Interviewer: The target is lipoate--protein ligase from an unclassified Candidatus Bathyarchaeota, possibly just one domain: MIGTSELKAQGGKLIRVECDVHERSNVVMRLIITGDFFLHPEEAIEELEGSLLMLRAEPEILTSHIQSFFAKEYTLVGAKPEDFVNAILNAISDAKAGKQ

The starting nanobody, numbered sequentially along its chain, is: DVQLVESGGGLVQPGGSLRLSCAASGRTFSDSITGWFRQAPGKEREFVVAIRSDDTTADAVSLEGRFTISRDNAKNTVYLQINSLRPEDTAVYYCASRDIGYPSGGDFRDTFHYWGQGTLVTVSS

Co-folded model of the target and the binder:
Amino acid sequence: MIGTSELKAQGGKLIRVECDVHERSNVVMRLIITGDFFLHPEEAIEELEGSLLMLRAEPEILTSHIQSFFAKEYTLVGAKPEDFVNAILNAISDAKAGKQ
Amino acid sequence: DVQLVESGGGLVQPGGSLRLSCAASGRTFSDSITGWFRQAPGKEREFVVAIRSDDTTADAVSLEGRFTISRDNAKNTVYLQINSLRPEDTAVYYCASRDIGYPSGGDFRDTFHYWGQGTLVTVSS
């Protein structure tokens, strides 16, 4: 089940998420995060993407995971951790709403 | 460093069942995602099924749940149970593994970096 989202963060930057959720097990099979926010070190966004793979696509699990990820040291400009939580949950919700 | 060795392949009749094994050495399956892929002649390698260290599983939807993965941590072995075999299941079956949280380009199927040599499953037509 494929879903997408686009969110304008409080800092005015765009966050785009594309995901694929496995219908039978409700886990994240694919998740790509793009946008014009600044996140350093450069590999941090790919680490977040990789750490979300095969997690259950449930709001509480994803929220807790994303918050724990951003509790580590990094430089984030133009967005806040909750903006990523909302963008990812919106994409997951879109994937599940597209199921008909 | 890490070696994955598949076994259990062979010739089977349609409607039959087969169990494949993947034994690991040099590393345990804890804190990993381990899975099975297959490649039929002339086709791209495709995802079959995977298991995360918390026993969460995912399978390819097109395979209709005929493929079941399990893990025995004491033996450092992952198993693939294949049921209701069809001629289109003829392929080389590969065991693969990756660490949880390893940086990704977005798709978990592209992030596996430990691979076995494969075991051939032939389903007579």

Designer: All structures and binding effects here come from computation, not measurement.

Interviewer: The first round swaps the binder's S to L at position 32 and F to I at position 108. Would you expect that to destabilise the complex?

Designer: No, stability likely stays about the same. In CDR3, I108 keeps phenylalanine's backbone hydrogen bond to target M29 and its packing against M29, L53 and M54, so an aromatic ring seems unnecessary. Position 32, in CDR1, makes no lasting contact either way. The starting design remains the template.

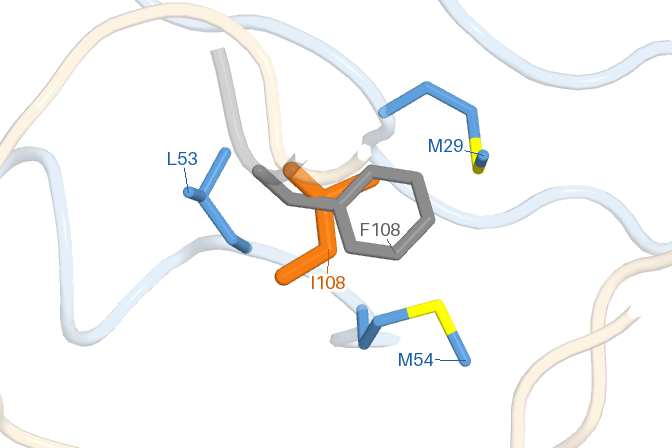
F to I at position 108 beside target M29, L53 and M54, with the old side chain gray, the new one orange and the target blue. These views use one predicted model apiece and draw its polar contacts as dashes; the text follows the consensus of the predictions, so the two can differ.

Interviewer: What's the effect of A to W at position 50 with G to M at position 105?

Designer: Negative, and strongly so in the prediction, with no reliable pose. A50 in CDR2 rests against target M54, while G105 only grazes target I32 and E49. Either larger residue could crowd the interface. We keep neither.

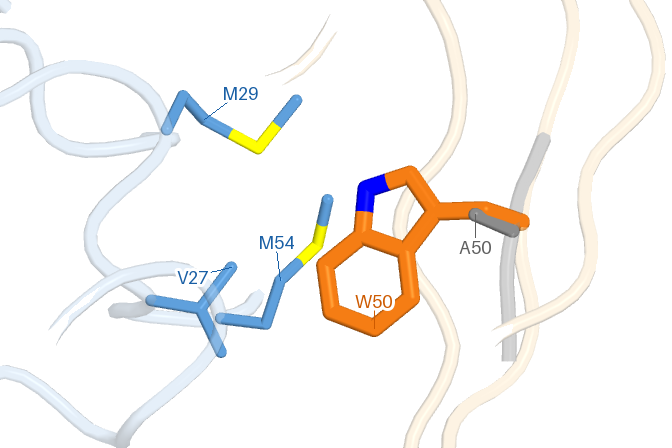
A to W at position 50, with target V27, M29 and M54.

Interviewer: Categorise I to F at position 33 with D to H at position 59.

Designer: Sharply affinity-reducing, by prediction, and no convincing pose emerges. I33 packs against target M54. D59 in CDR2 hydrogen-bonds to target H22 through its backbone and forms a salt bridge with R24. Histidine gives up that negative charge, and phenylalanine may fit poorly. The template stands.

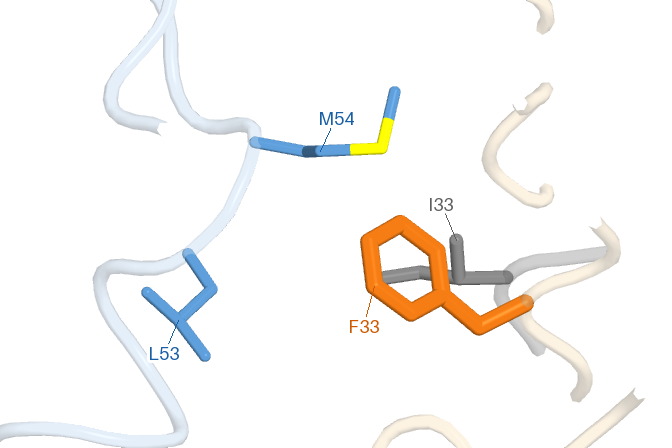
I to F at position 33, overlaid on the template's pose, with target L53 and M54.

Interviewer: Would A to L at position 58 with F to W at position 108 destabilise the complex?

Designer: Yes, likely severely, as the binder can't be placed with confidence. Both original residues touch target M29, so enlarging them together may overfill that space. Both swaps are dropped.

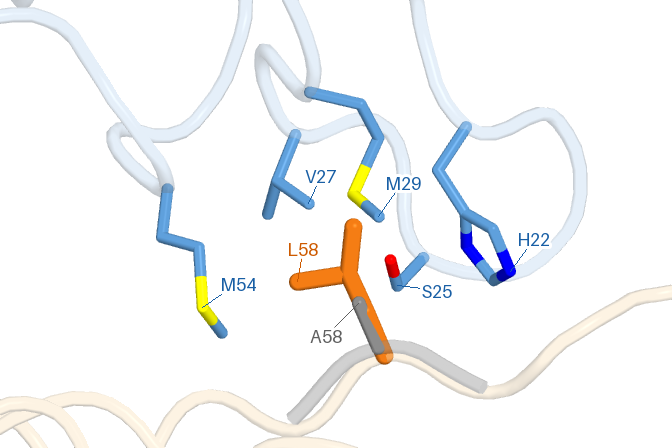
A to L at position 58, overlaid on the template's pose, with target H22, S25, V27, M29 and M54.

Interviewer: What's the effect of R to K at position 52 with P to G at position 103?

Designer: Very negative in the model, with no dependable pose. R52 in CDR2 hydrogen-bonds to the backbone of target L53 and lies against M54 and L55. P103 leans on the target's helical E46 and E47. Lysine has less reach and glycine may loosen CDR3, but I can't separate their effects. Neither stays.

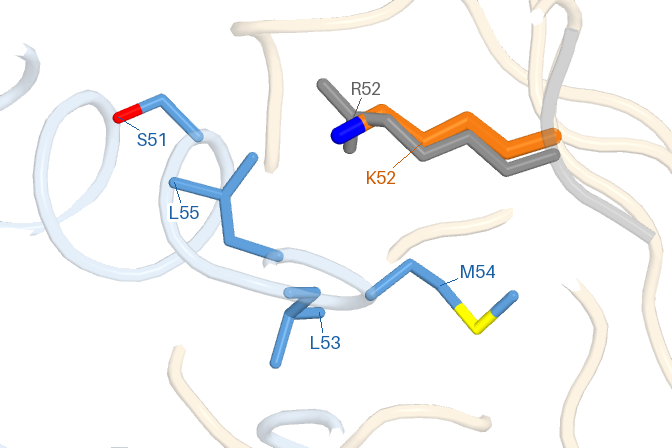
R to K at position 52, with target S51, L53, M54 and L55.

Interviewer: How would you class R to K at position 52 with R to W at position 98?

Designer: Affinity-reducing, the prediction says. K52 still touches target M54 but loses the L53 hydrogen bond and the L55 contact, suggesting that positive charge alone can't replace arginine. W98 packs against target G50 and L53, which R98 only brushed, yet binder P103 and S104 lose their contacts with target E46. The template is unchanged.

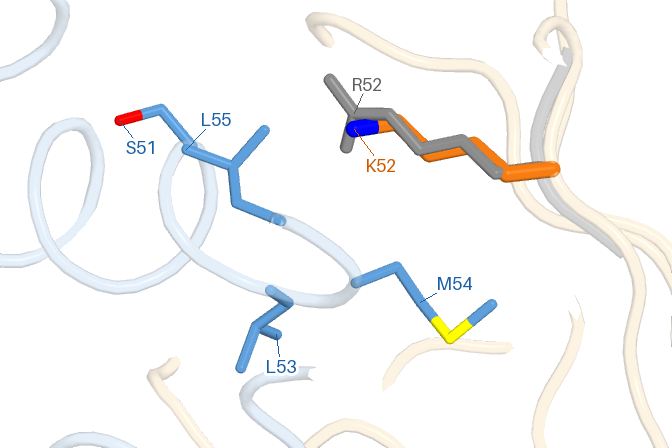
R to K at position 52, shown near target S51, L53, M54 and L55.

Interviewer: Would you expect G to I at position 106 to destabilise the complex?

Designer: Yes, it's likely destabilised. G106 pairs backbone to backbone with L31 in a target strand. Isoleucine loses that hydrogen bond and merely skims target R30, while binder P103 and D107 lose packing against target E47 and R30, respectively. A branched side chain probably hinders the close approach that glycine allows, so glycine stays.

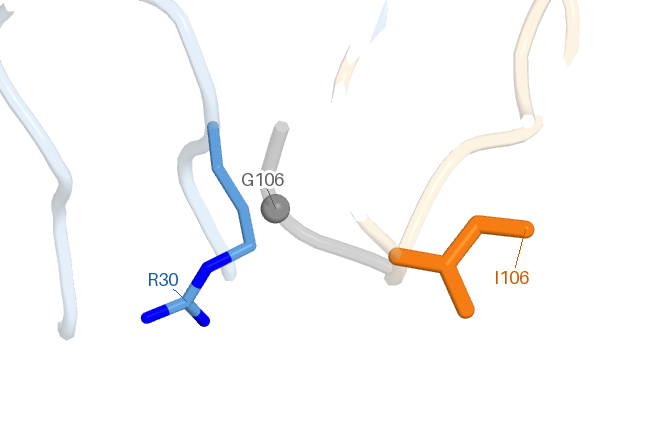
G to I at position 106 near target R30, with the old binder overlaid on the new pose.

Interviewer: What about A to L at position 50 with T to P at position 57?

Designer: Negative, heavily so as computed, with no trustworthy pose. Leucine may be too large where A50 meets target M54, as tryptophan may have been. Proline, which lacks a backbone NH, could also disrupt T57's backbone hydrogen bond to target S25. We discard both.

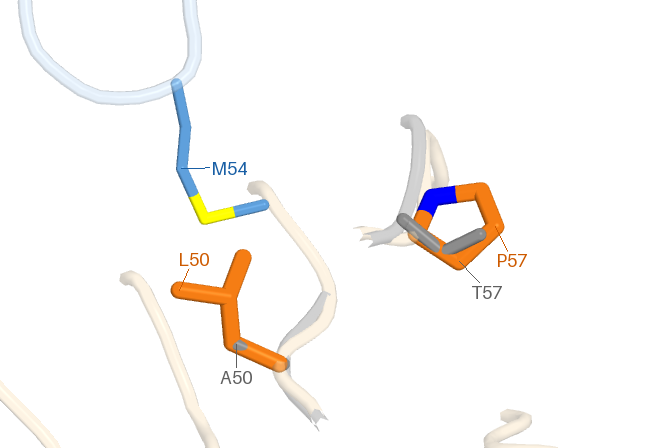
T to P at position 57 and A to L at position 50, overlaid on the template's pose, with target M54.

Interviewer: Categorise S to K at position 104 with F to Y at position 108.

Designer: Predicted to be strongly affinity-reducing, without a credible pose. S104 shares a backbone hydrogen bond with target E46, and a long lysine might disturb that part of CDR3. Tyrosine brings a polar hydroxyl to the greasy patch of target M29, L53 and M54. Either could be responsible, and neither is kept.

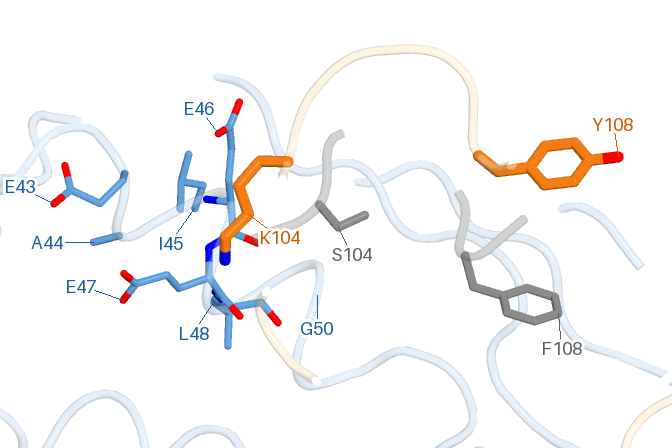
F to Y at position 108 and S to K at position 104, overlaid on the template's pose, with target residues including E43, E46 and E47.

Interviewer: Would R to L at position 52 with D to S at position 107 destabilise the complex?

Designer: Yes, likely by a lot, and the pose becomes uncertain. Leucine's side chain can't hydrogen-bond to the backbone of target L53, and serine removes the negative charge lying against target R30. Both losses could matter. The template stays.

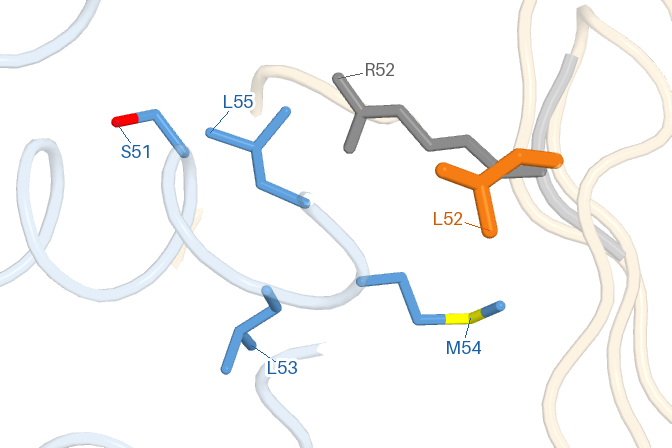
R to L at position 52, overlaid on the template's pose, with target S51, L53, M54 and L55.

Interviewer: What's the effect of T to M at position 34?

Designer: Positive, in the prediction. Neither residue at this CDR1 position steadily touches the target, so the effect is presumably indirect. Binder G105 gains a backbone hydrogen bond to target L31, and binder V61 meets target R24. However, binder T57, A58 and D107 lose contacts, and D107 nears the like-charged target D20. The contacts don't clearly explain the gain. M34 joins the template.

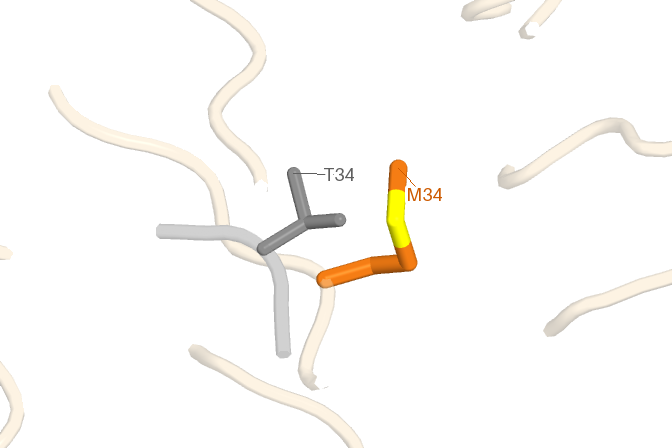
T to M at position 34, with no target residue close enough to draw.

Interviewer: Categorise F to I at position 108 with T to S at position 111.

Designer: Affinity-enhancing, as modelled. I108 preserves phenylalanine's contacts, and S111 now grazes target L53. Binder I33, F47 and T56 gain packing against target L53, M29 and V27, respectively. D107 moves away from target D20, though the new G105 and V61 contacts go. The hydrophobic surfaces may fit more snugly, but I108 was in a neutral pair earlier, so I can't credit it alone. Both enter the template.

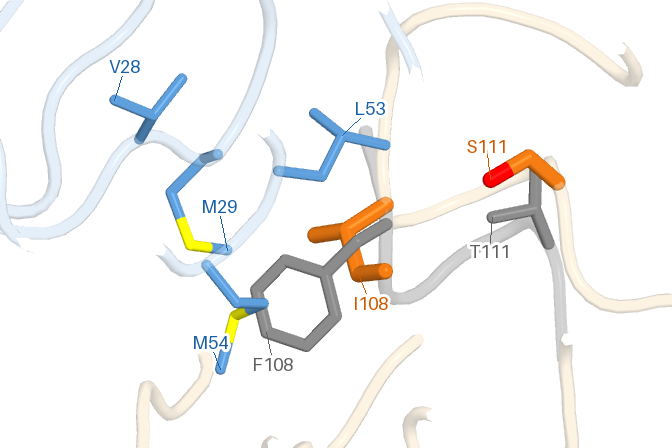
F to I at position 108 and T to S at position 111, with target V28, M29, L53 and M54.

Interviewer: Would you expect T to V at position 57 with S to D at position 111 to destabilise the complex?

Designer: Yes, that's the likely result. V57 retains the backbone hydrogen bond to target S25, and D111 still only brushes target L53. Binder S104 regains its bond to target E46, but I33 loses L53 and D107 loses the template's salt bridge to target R30. A charge beside hydrophobic L53 may be unwelcome. Neither swap carries forward.

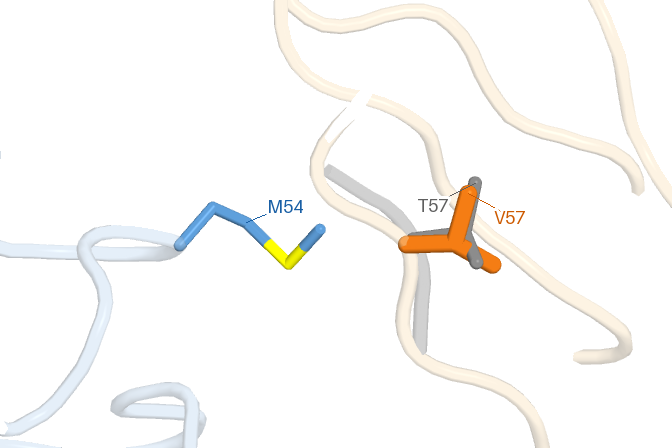
T to V at position 57, with target M54.

Interviewer: What's the effect of D to E at position 107 with I to T at position 108?

Designer: Markedly negative by prediction, with no reliable pose. Glutamate keeps the charge, but its extra length may misalign the salt bridge to target R30. Threonine is smaller and more polar than isoleucine, probably a poor match for target M29, L53 and M54. The template holds.

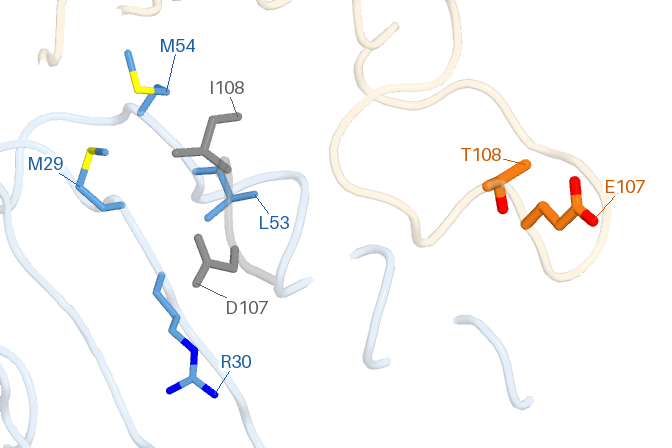
I to T at position 108 and D to E at position 107, overlaid on the template's pose, with target M29, R30, L53 and M54.

Interviewer: Categorise T to A at position 56 with D to T at position 110.

Designer: Affinity-enhancing, according to the model. In CDR2, A56 only lightly touches target V27 and M54, whereas threonine packed against V27. Position 110 in CDR3 has no steady contact before or after, so the contacts leave the improvement unexplained. Both swaps join the template.

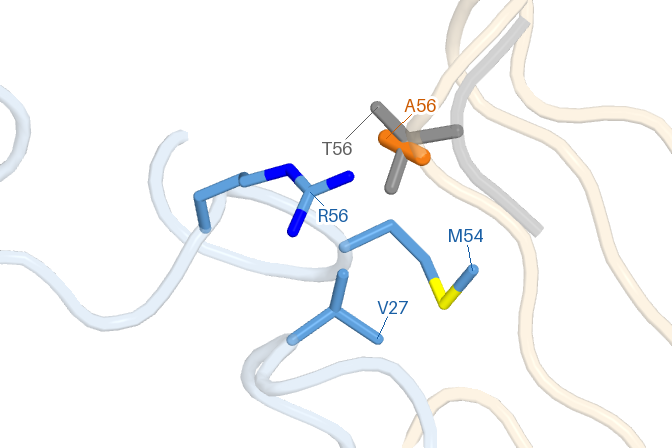
T to A at position 56, with target V27, M54 and R56.

Interviewer: Would I to F at position 33 with S to L at position 111 destabilise the complex?

Designer: Yes, likely a great deal. F33 still contacts target L53 and M54, and L111 reaches target M29 and M54, but the binder adopts a different pose. The added bulk may not fit the template's arrangement, so we keep neither.

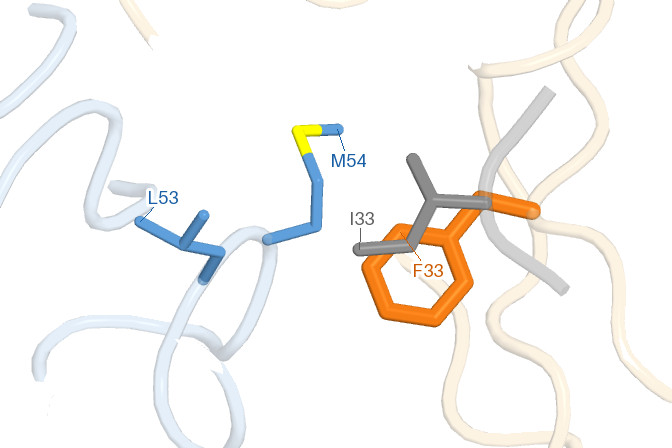
I to F at position 33, with target L53 and M54.

Interviewer: What's the effect of R to E at position 52 with P to N at position 103?

Designer: Negative, with a large predicted loss and a changed pose. In the template, R52 hydrogen-bonds to the backbones of target S51 and L53, and P103 rests on target E43, E46 and E47. Neither replacement holds a steady contact. Glutamate can't donate those hydrogen bonds, and asparagine lacks proline's rigid ring. Both are dropped.

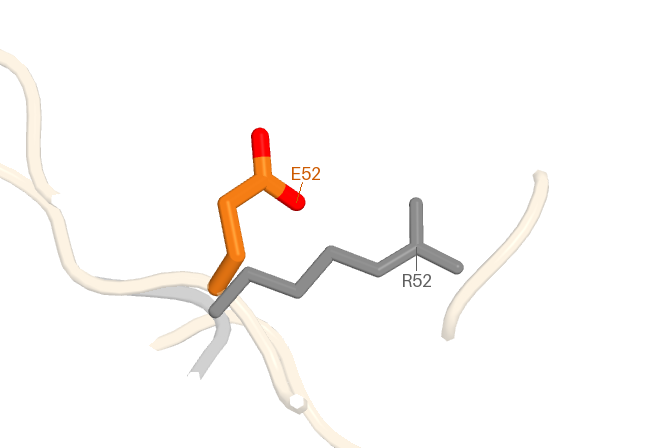
R to E at position 52, with the old binder overlaid on the new pose and no target residue close enough to draw.

Interviewer: Which design comes out best overall?

Designer: The template carrying M34, A56, I108, T110 and S111. It's predicted to bind far better than the start, with a confidently modelled interface: DVQLVESGGGLVQPGGSLRLSCAASGRTFSDSIMGWFRQAPGKEREFVVAIRSDDATADAVSLEGRFTISRDNAKNTVYLQINSLRPEDTAVYYCASRDIGYPSGGDIRTSFHYWGQGTLVTVSS

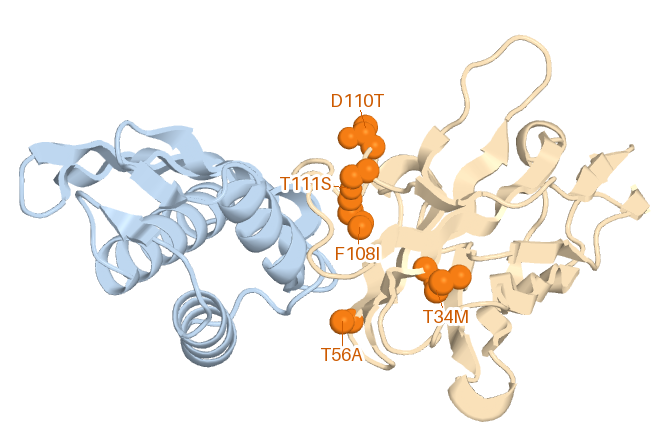
The final complex, with the target pale blue, the binder pale orange and the changed side chains as orange spheres.

Interviewer: What does this target want from a binder?

Designer: The predictions favor compact hydrophobic packing around target M29, L53 and M54. The binder supplies it through I33, framework F47, small alanines at 50 and 58, and isoleucine or phenylalanine at 108.

Around that patch, they favor arginine at 52 to bond with the target backbone, and aspartates at 59 and 107 facing target R24 and R30. Binder R109 also pairs with target D20, though it is never varied. In CDR3, proline at 103 meets the target helix, while the backbones of G106 and I108 pair with target L31 and M29.

They disfavor extra bulk at 33, 50 and 58, polar groups at 108, and replacing R52, although that evidence comes from paired swaps. The case against isoleucine at 106 is direct. Positions outside the interface also deserve attention, since M34 improves predicted binding without steadily touching the target.